Nanobody mutations against a Microbacteriaceae glutaredoxin domain-containing protein

Target sequence: MSASTTPAELPGTVLVYGRVDCTDTQRTRALLERLAVPAEFLDVESDAALAREAARLGGGPRVPVVRFPDGTVEVEPSDELVLDRLGLER

Starting nanobody, numbered sequentially rather than by an antibody scheme: QVQLQESGGGLVQAGGSLRLSCAASAALSTFYQMGWYRQAPGKERAAAAAARGGTTVYAADSVKGRFTISRDNAKNTVYLQMNSLKPEDTAVYYCAAWDANRGYRFYWGQGTQVTVSS

A model of the two together, with the target as the first chain:
Amino acid sequence: MSASTTPAELPGTVLVYGRVDCTDTQRTRALLERLAVPAEFLDVESDAALAREAARLGGGPRVPVVRFPDGTVEVEPSDELVLDRLGLER
Amino acid sequence: QVQLQESGGGLVQAGGSLRLSCAASAALSTFYQMGWYRQAPGKERAAAAAARGGTTVYAADSVKGRFTISRDNAKNTVYLQMNSLKPEDTAVYYCAAWDANRGYRFYWGQGTQVTVSS
């Protein structure tokens, strides 16, 4: 499915499926913003299709689901794991 | 293998200016985003300014109006012009490039120290 909120013209963008009121979603988004990572937030409460896609990618209902541009997916990743995947470790 | 090398750091008095340079080993057009990051003593590394295709896409609130990112495509070089420097700008500054074609990750320079004295 070609999701209307997924930027097909922006390869290399990290996708974050999550909920605005989810603490783990907030933490991951803040990390990505602090490091100016090319990223898109996909609010699973705003669109049932996004919720289904997040559940498909993550294998269940947990959020955030983070899809890295190489297609790998992490569910509720730690900040350290995100940094490692993006080459941002100290 | 992308290599980035920063230069232009040093000691400068508050209110002064400094221009950092970052020479890349590949054409700048091969990177989706390039930027300048800084890490002050006791703080986490954070973006100061970033650009995509020559257009600024990020500037930290603490540097808006004072720092300008620019580039020279012929020299494969990105610049950070820092004006009205404050002691709070003291940090190691890193150049970074986001490579959307080779593993979708940042490549980093080694860093250059900027020290702003009062």

All structures and binding effects here are computed, not measured.

Candidate 1. With phenylalanine in place of Tyr32, glutamate in place of Tyr104 and leucine in place of Phe106, modelled binding drops sharply. The original rings rest on the target: Tyr32 on Pro38, Tyr104 on Gly12, Pro69 and Asp70, and Phe106 on Val37 and Leu88. The variant has no reliable pose, so its contacts are unknown. Glutamate might repel the target's Asp70, but no mutation is isolated.

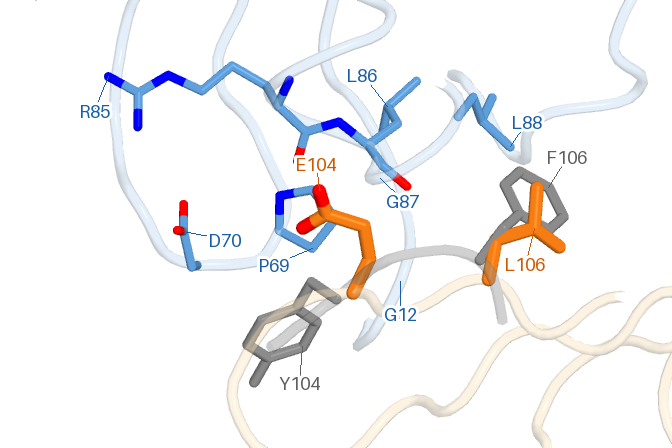
Leucine at 106 and glutamate at 104 near target Pro69, Asp70 and Leu88, with old side chains gray, new ones orange and target residues blue. The close-ups each come from a single predicted structure, whose polar contacts are dashed; the description keeps to bonds found in a majority of the models.

Candidate 2. The predicted binding call for phenylalanine in place of Tyr32, serine in place of Arg52 and glycine in place of Phe106 is a large loss. No dependable complex emerges. Arg52 only grazes the target's Pro38, whereas glycine removes a whole ring from the target's Val37 and Leu88, making that mutation a plausible suspect.

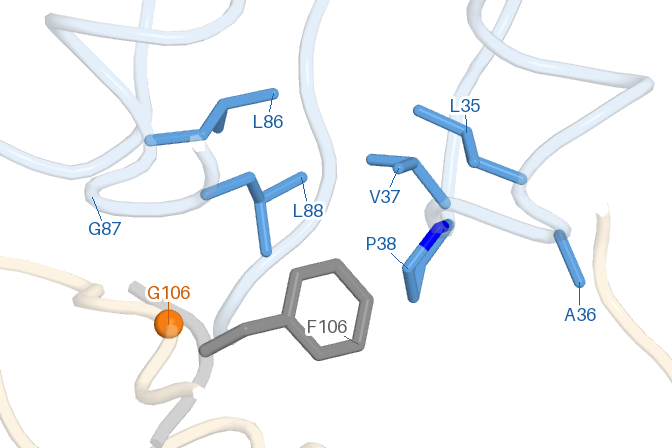
Glycine in place of Phe106, with target Val37, Leu86 and Leu88.

Candidate 3. The variant with threonine in place of Arg102 comes out ahead of the starting design in computed affinity. Neither residue keeps a steady contact with the target, so contacts do not explain the gain. Thr102, in CDR3, is carried forward.

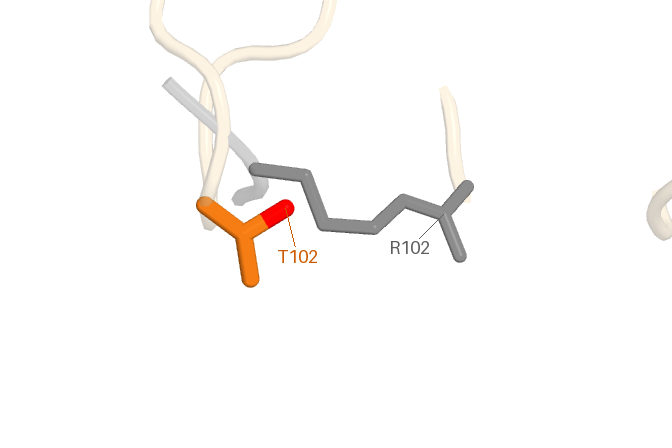
Threonine in place of Arg102, with no target residue close enough to draw.

Candidate 4. With arginine in place of Tyr32, the binder's predicted hold loosens relative to the best design so far. This CDR1 position gives up the target's Pro38, instead touching its Leu10 and hydrogen bonding to its Thr13 and Pro11 backbone. Aromatic rings sit well against proline, and the new polar bonds apparently do not make up for that packing.

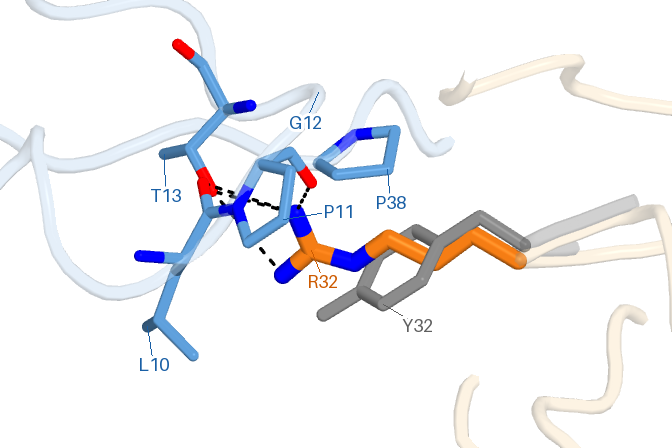
Arginine in place of Tyr32, with target Leu10, Pro11, Thr13 and Pro38.

Candidate 5. Following isoleucine in place of Gln33, phenylalanine in place of Tyr104 and lysine in place of Arg105, expected affinity decreases greatly. Gln33 hydrogen bonds to the target's Ala36 backbone, which an isoleucine side chain cannot do, and Arg105 lies along the target's Leu86 and Gly87. The variant cannot be placed with confidence, and the cause stays open.

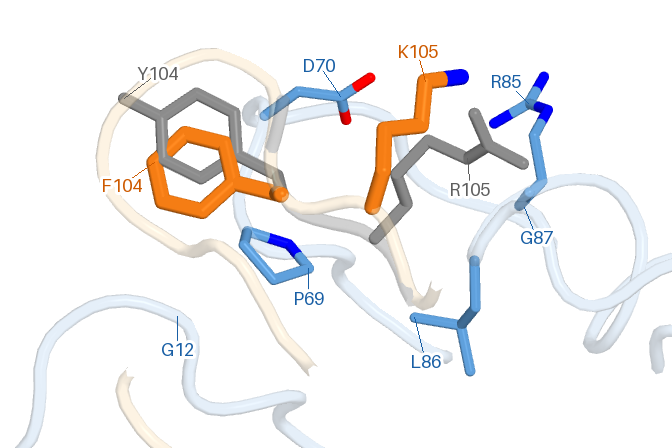
Phenylalanine at 104 and lysine at 105, with target Pro69, Asp70, Leu86 and Gly87.

Candidate 6. Threonine in place of Arg105 is a probable impairment to binding, per the model. The shorter side chain keeps the target's Leu86 but loses its Gly87, while the binder's Trp98 picks up target Val37. Arginine's reach may matter here, so it stays.

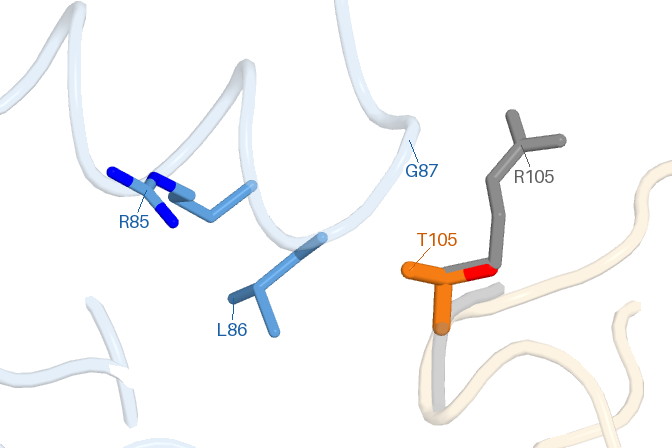
Threonine in place of Arg105, with target Arg85, Leu86 and Gly87.

Candidate 7. With leucine in place of Ala100, modelled binding drops. Alanine brushes the target's Pro11 and Gly12, while leucine finds no lasting contact, although the binder's Trp98 again gains target Val37. The added bulk seems to find no surface to cover.

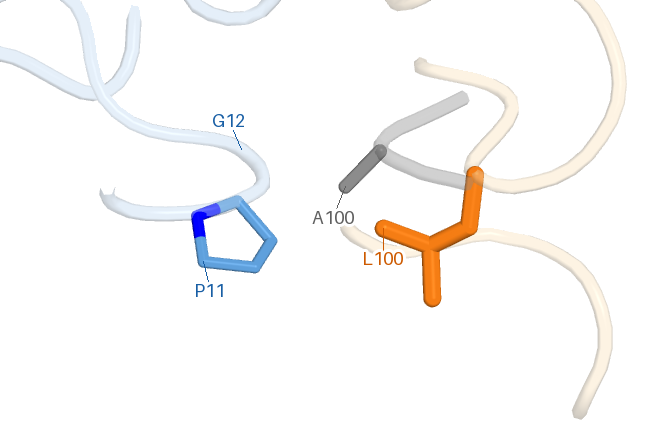
Leucine in place of Ala100, with target Pro11 and Gly12.

Candidate 8. For asparagine in place of Tyr58, phenylalanine in place of Tyr104 and tyrosine in place of Arg105, the computed call is a heavy loss. The mutations remove the CDR2 ring covering target Ala36 and put a rigid ring where arginine follows target Leu86 and Gly87. Without a trustworthy pose, their effects cannot be separated.

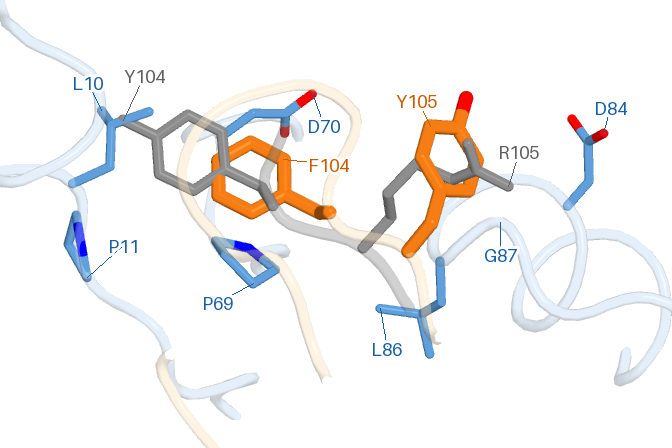
Tyrosine at 105 and phenylalanine at 104, with target Pro69, Asp70, Leu86 and Gly87.

Candidate 9. The variant with arginine in place of Trp98 comes out ahead of the best design so far in predicted affinity. Arginine keeps the hydrogen bond to the target's Gly12 backbone but sheds tryptophan's packing against target Gly12, Pro38, Pro69 and Leu86. Nearby, the binder's Tyr32 gains target Pro11 and Gly12, its Tyr104 gains Pro11 but loses Asp70, and its Gln33 leaves Pro38. Removing the broad indole may let neighbours settle closer to this target loop. Arg98 joins Thr102.

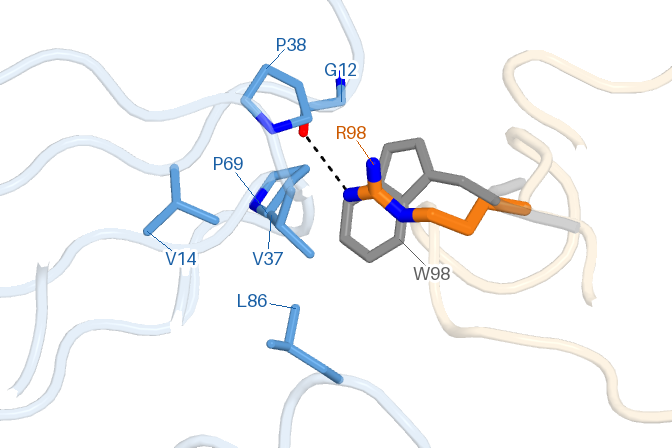
Arginine in place of Trp98, with target Gly12, Pro38, Pro69 and Leu86.

Candidate 10. With lysine in place of Arg52, aspartate in place of Tyr58 and phenylalanine in place of Arg105, the modelled hold loosens severely. In the best design so far, Arg105 also hydrogen bonds to the backbone of target Asp84 and Arg85, which a phenyl ring cannot do. Tyr58's cover over target Ala36 goes too. No credible pose is available to apportion the loss.

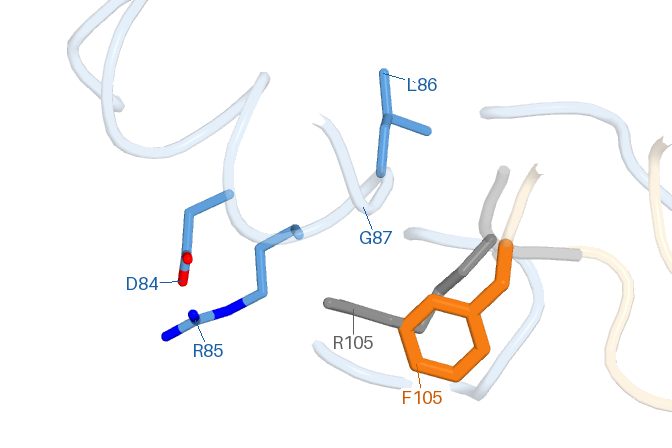
Phenylalanine in place of Arg105, laid onto the earlier design's pose, with target Asp84, Arg85, Leu86 and Gly87.

Candidate 11. Following lysine in place of Arg52, tyrosine in place of Arg98 and phenylalanine in place of Tyr104, predicted affinity increases greatly. Tyr98 keeps the bond to the target's Gly12 backbone and packs against target Gly12 and Pro38. Phe104 lies on target Pro69 and Asp70, leaving Pro11 and Gly12, and Lys52 makes no steady contact. The binder's Gln33 regains target Pro38, and its framework Glu44 and Arg45 reach target Arg90 and Glu89, respectively. Its Arg105 loses the bonds to the target backbone, and its Phe106 stops packing on target Leu86. Tyrosine plausibly combines a hydrogen-bond donor with a ring smaller than tryptophan's, but the credit is shared. All three mutations are kept.

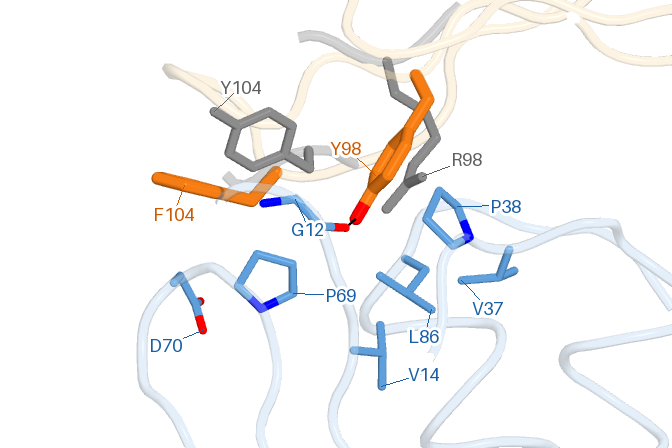
Tyrosine at 98 and phenylalanine at 104, with target Gly12, Pro38, Pro69 and Asp70.

Candidate 12. Tyrosine in place of Phe104 is a probable wash in computed binding. Both rings rest on the target's Pro69 and Asp70, so the hydroxyl appears dispensable. This suggests that the preceding gain comes mainly from position 98, position 52 or both. Phe104 stays.

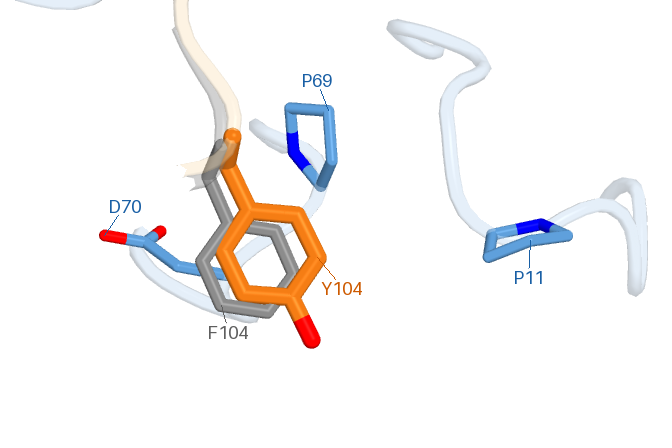
Tyrosine in place of Phe104, with target Pro11, Pro69 and Asp70.

Candidate 13. With isoleucine in place of Phe104, binding drops steeply, per the model. Isoleucine still touches the target's Pro69 and Asp70, but the backbone hydrogen bond between binder Arg45 and target Arg90 disappears. The local contacts do not explain so large a fall. A flat ring may seat on proline better than a branched chain does.

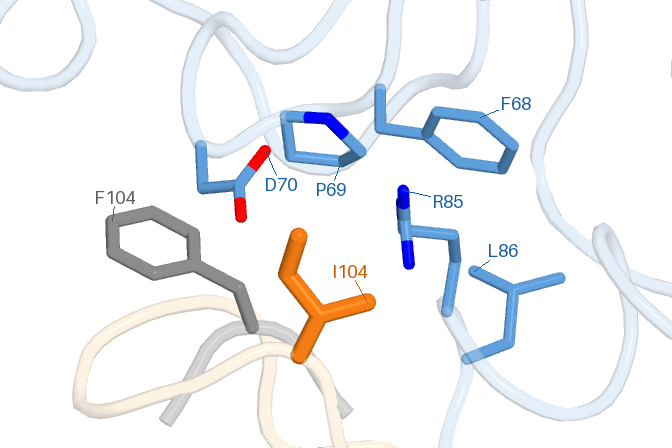
Isoleucine in place of Phe104, with target Phe68, Pro69 and Asp70.

Candidate 14. The predicted call for leucine in place of Phe106 is a large loss. Phenylalanine lies against the target's Val37 and Leu88 while its backbone bonds to that of target Leu86. With leucine alone, the complex has no reliable pose. Being hydrophobic is apparently not enough for this patch, and the same mutation may account for much of candidate 1's loss.

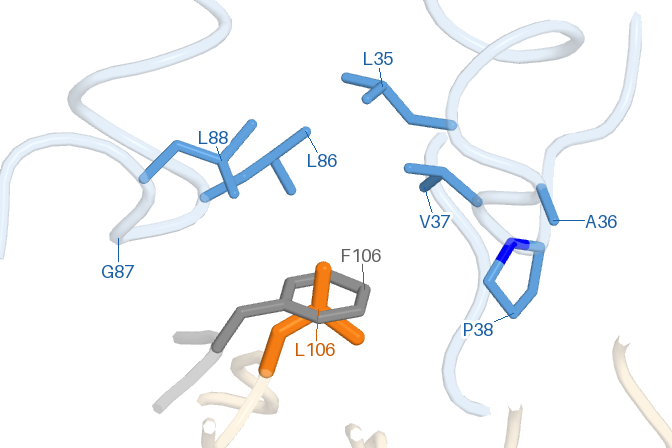
Leucine in place of Phe106, with target Val37, Leu86 and Leu88.

Candidate 15. The variant with serine in place of Tyr98, asparagine in place of Phe104 and tyrosine in place of Phe106 comes out far behind the best design so far in expected affinity. Small polar groups replace the rings on target Pro38 and Pro69, and a hydroxyl is added at the position facing nonpolar target Val37 and Leu88. Any of these could hurt, and the pose is too uncertain to tell.

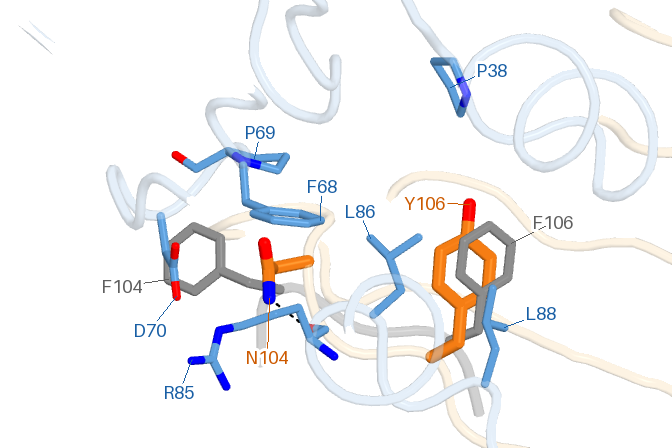
Tyrosine at 106 and asparagine at 104, with target Pro69, Asp70, Leu86 and Leu88.

Candidate 16. With phenylalanine in place of both Tyr32 and Tyr98, and histidine in place of Arg105, the predicted hold loosens greatly. Both rings stay on target Pro38, but Phe32 loses its hydrogen bond and packing with target Pro11, and Phe98 loses both with target Gly12. His105 keeps target Gly87 but not Leu86, and the binder's Glu44 and Arg45 lose contacts with the target's Glu89 and Arg90. The hydroxyls probably help anchor the binder, though histidine may share the blame.

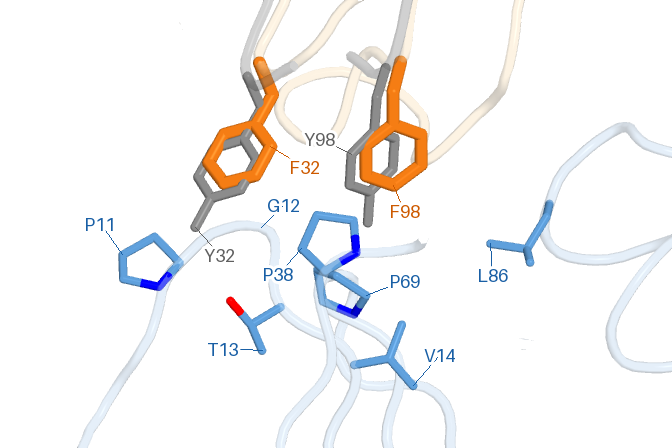
Phenylalanine at 32 and 98, with target Pro11, Gly12 and Pro38.

The best design overall is candidate 11, predicted to bind far better than the start, with a confidently modelled interface. It carries Lys52, Tyr98, Thr102 and Phe104.

Final sequence: QVQLQESGGGLVQAGGSLRLSCAASAALSTFYQMGWYRQAPGKERAAAAAAKGGTTVYAADSVKGRFTISRDNAKNTVYLQMNSLKPEDTAVYYCAAYDANTGFRFYWGQGTQVTVSS

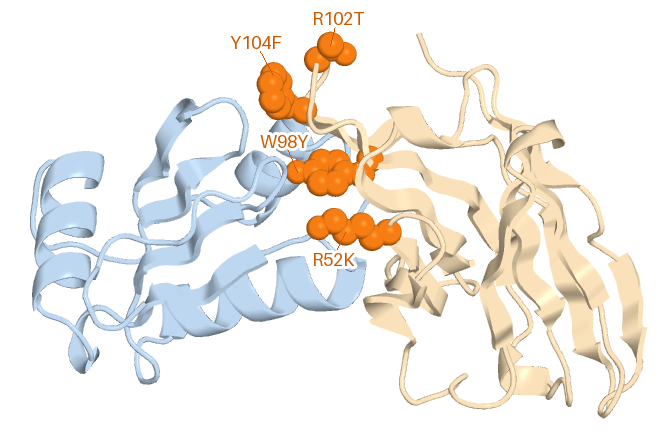
The final complex, with the target pale blue, the binder pale orange and side chains that differ from the start as orange spheres.

Against this target, the predictions favor aromatic rings on shallow nonpolar surfaces, together with hydrogen bonds to exposed backbone. Binder position 106 wants phenylalanine against target Val37 and Leu88, and 104 wants phenylalanine or tyrosine over target Pro69 and Asp70. Tyrosines at 32 and 98 cover target Pro38 while bonding to the backbone of target Pro11 and Gly12. Arginine is favored at 105, along target Leu86 and Gly87, and threonine does better than arginine at 102, for reasons the contacts leave open.

The binder's Gln33 and Tyr58 meet target Ala36 and change only in combinations that score poorly, so keeping them is the cautious choice. Its framework, unmutated here, supplies Tyr37 at target Leu35, Glu44 in salt bridges with target Arg34 and Arg90, residues 45 to 47 along target Arg34, and Trp108 at target Gly87 and Leu88. The predictions argue against aliphatic substitutes for the rings at 104 and 106, arginine at 32, threonine at 105 and leucine at 100.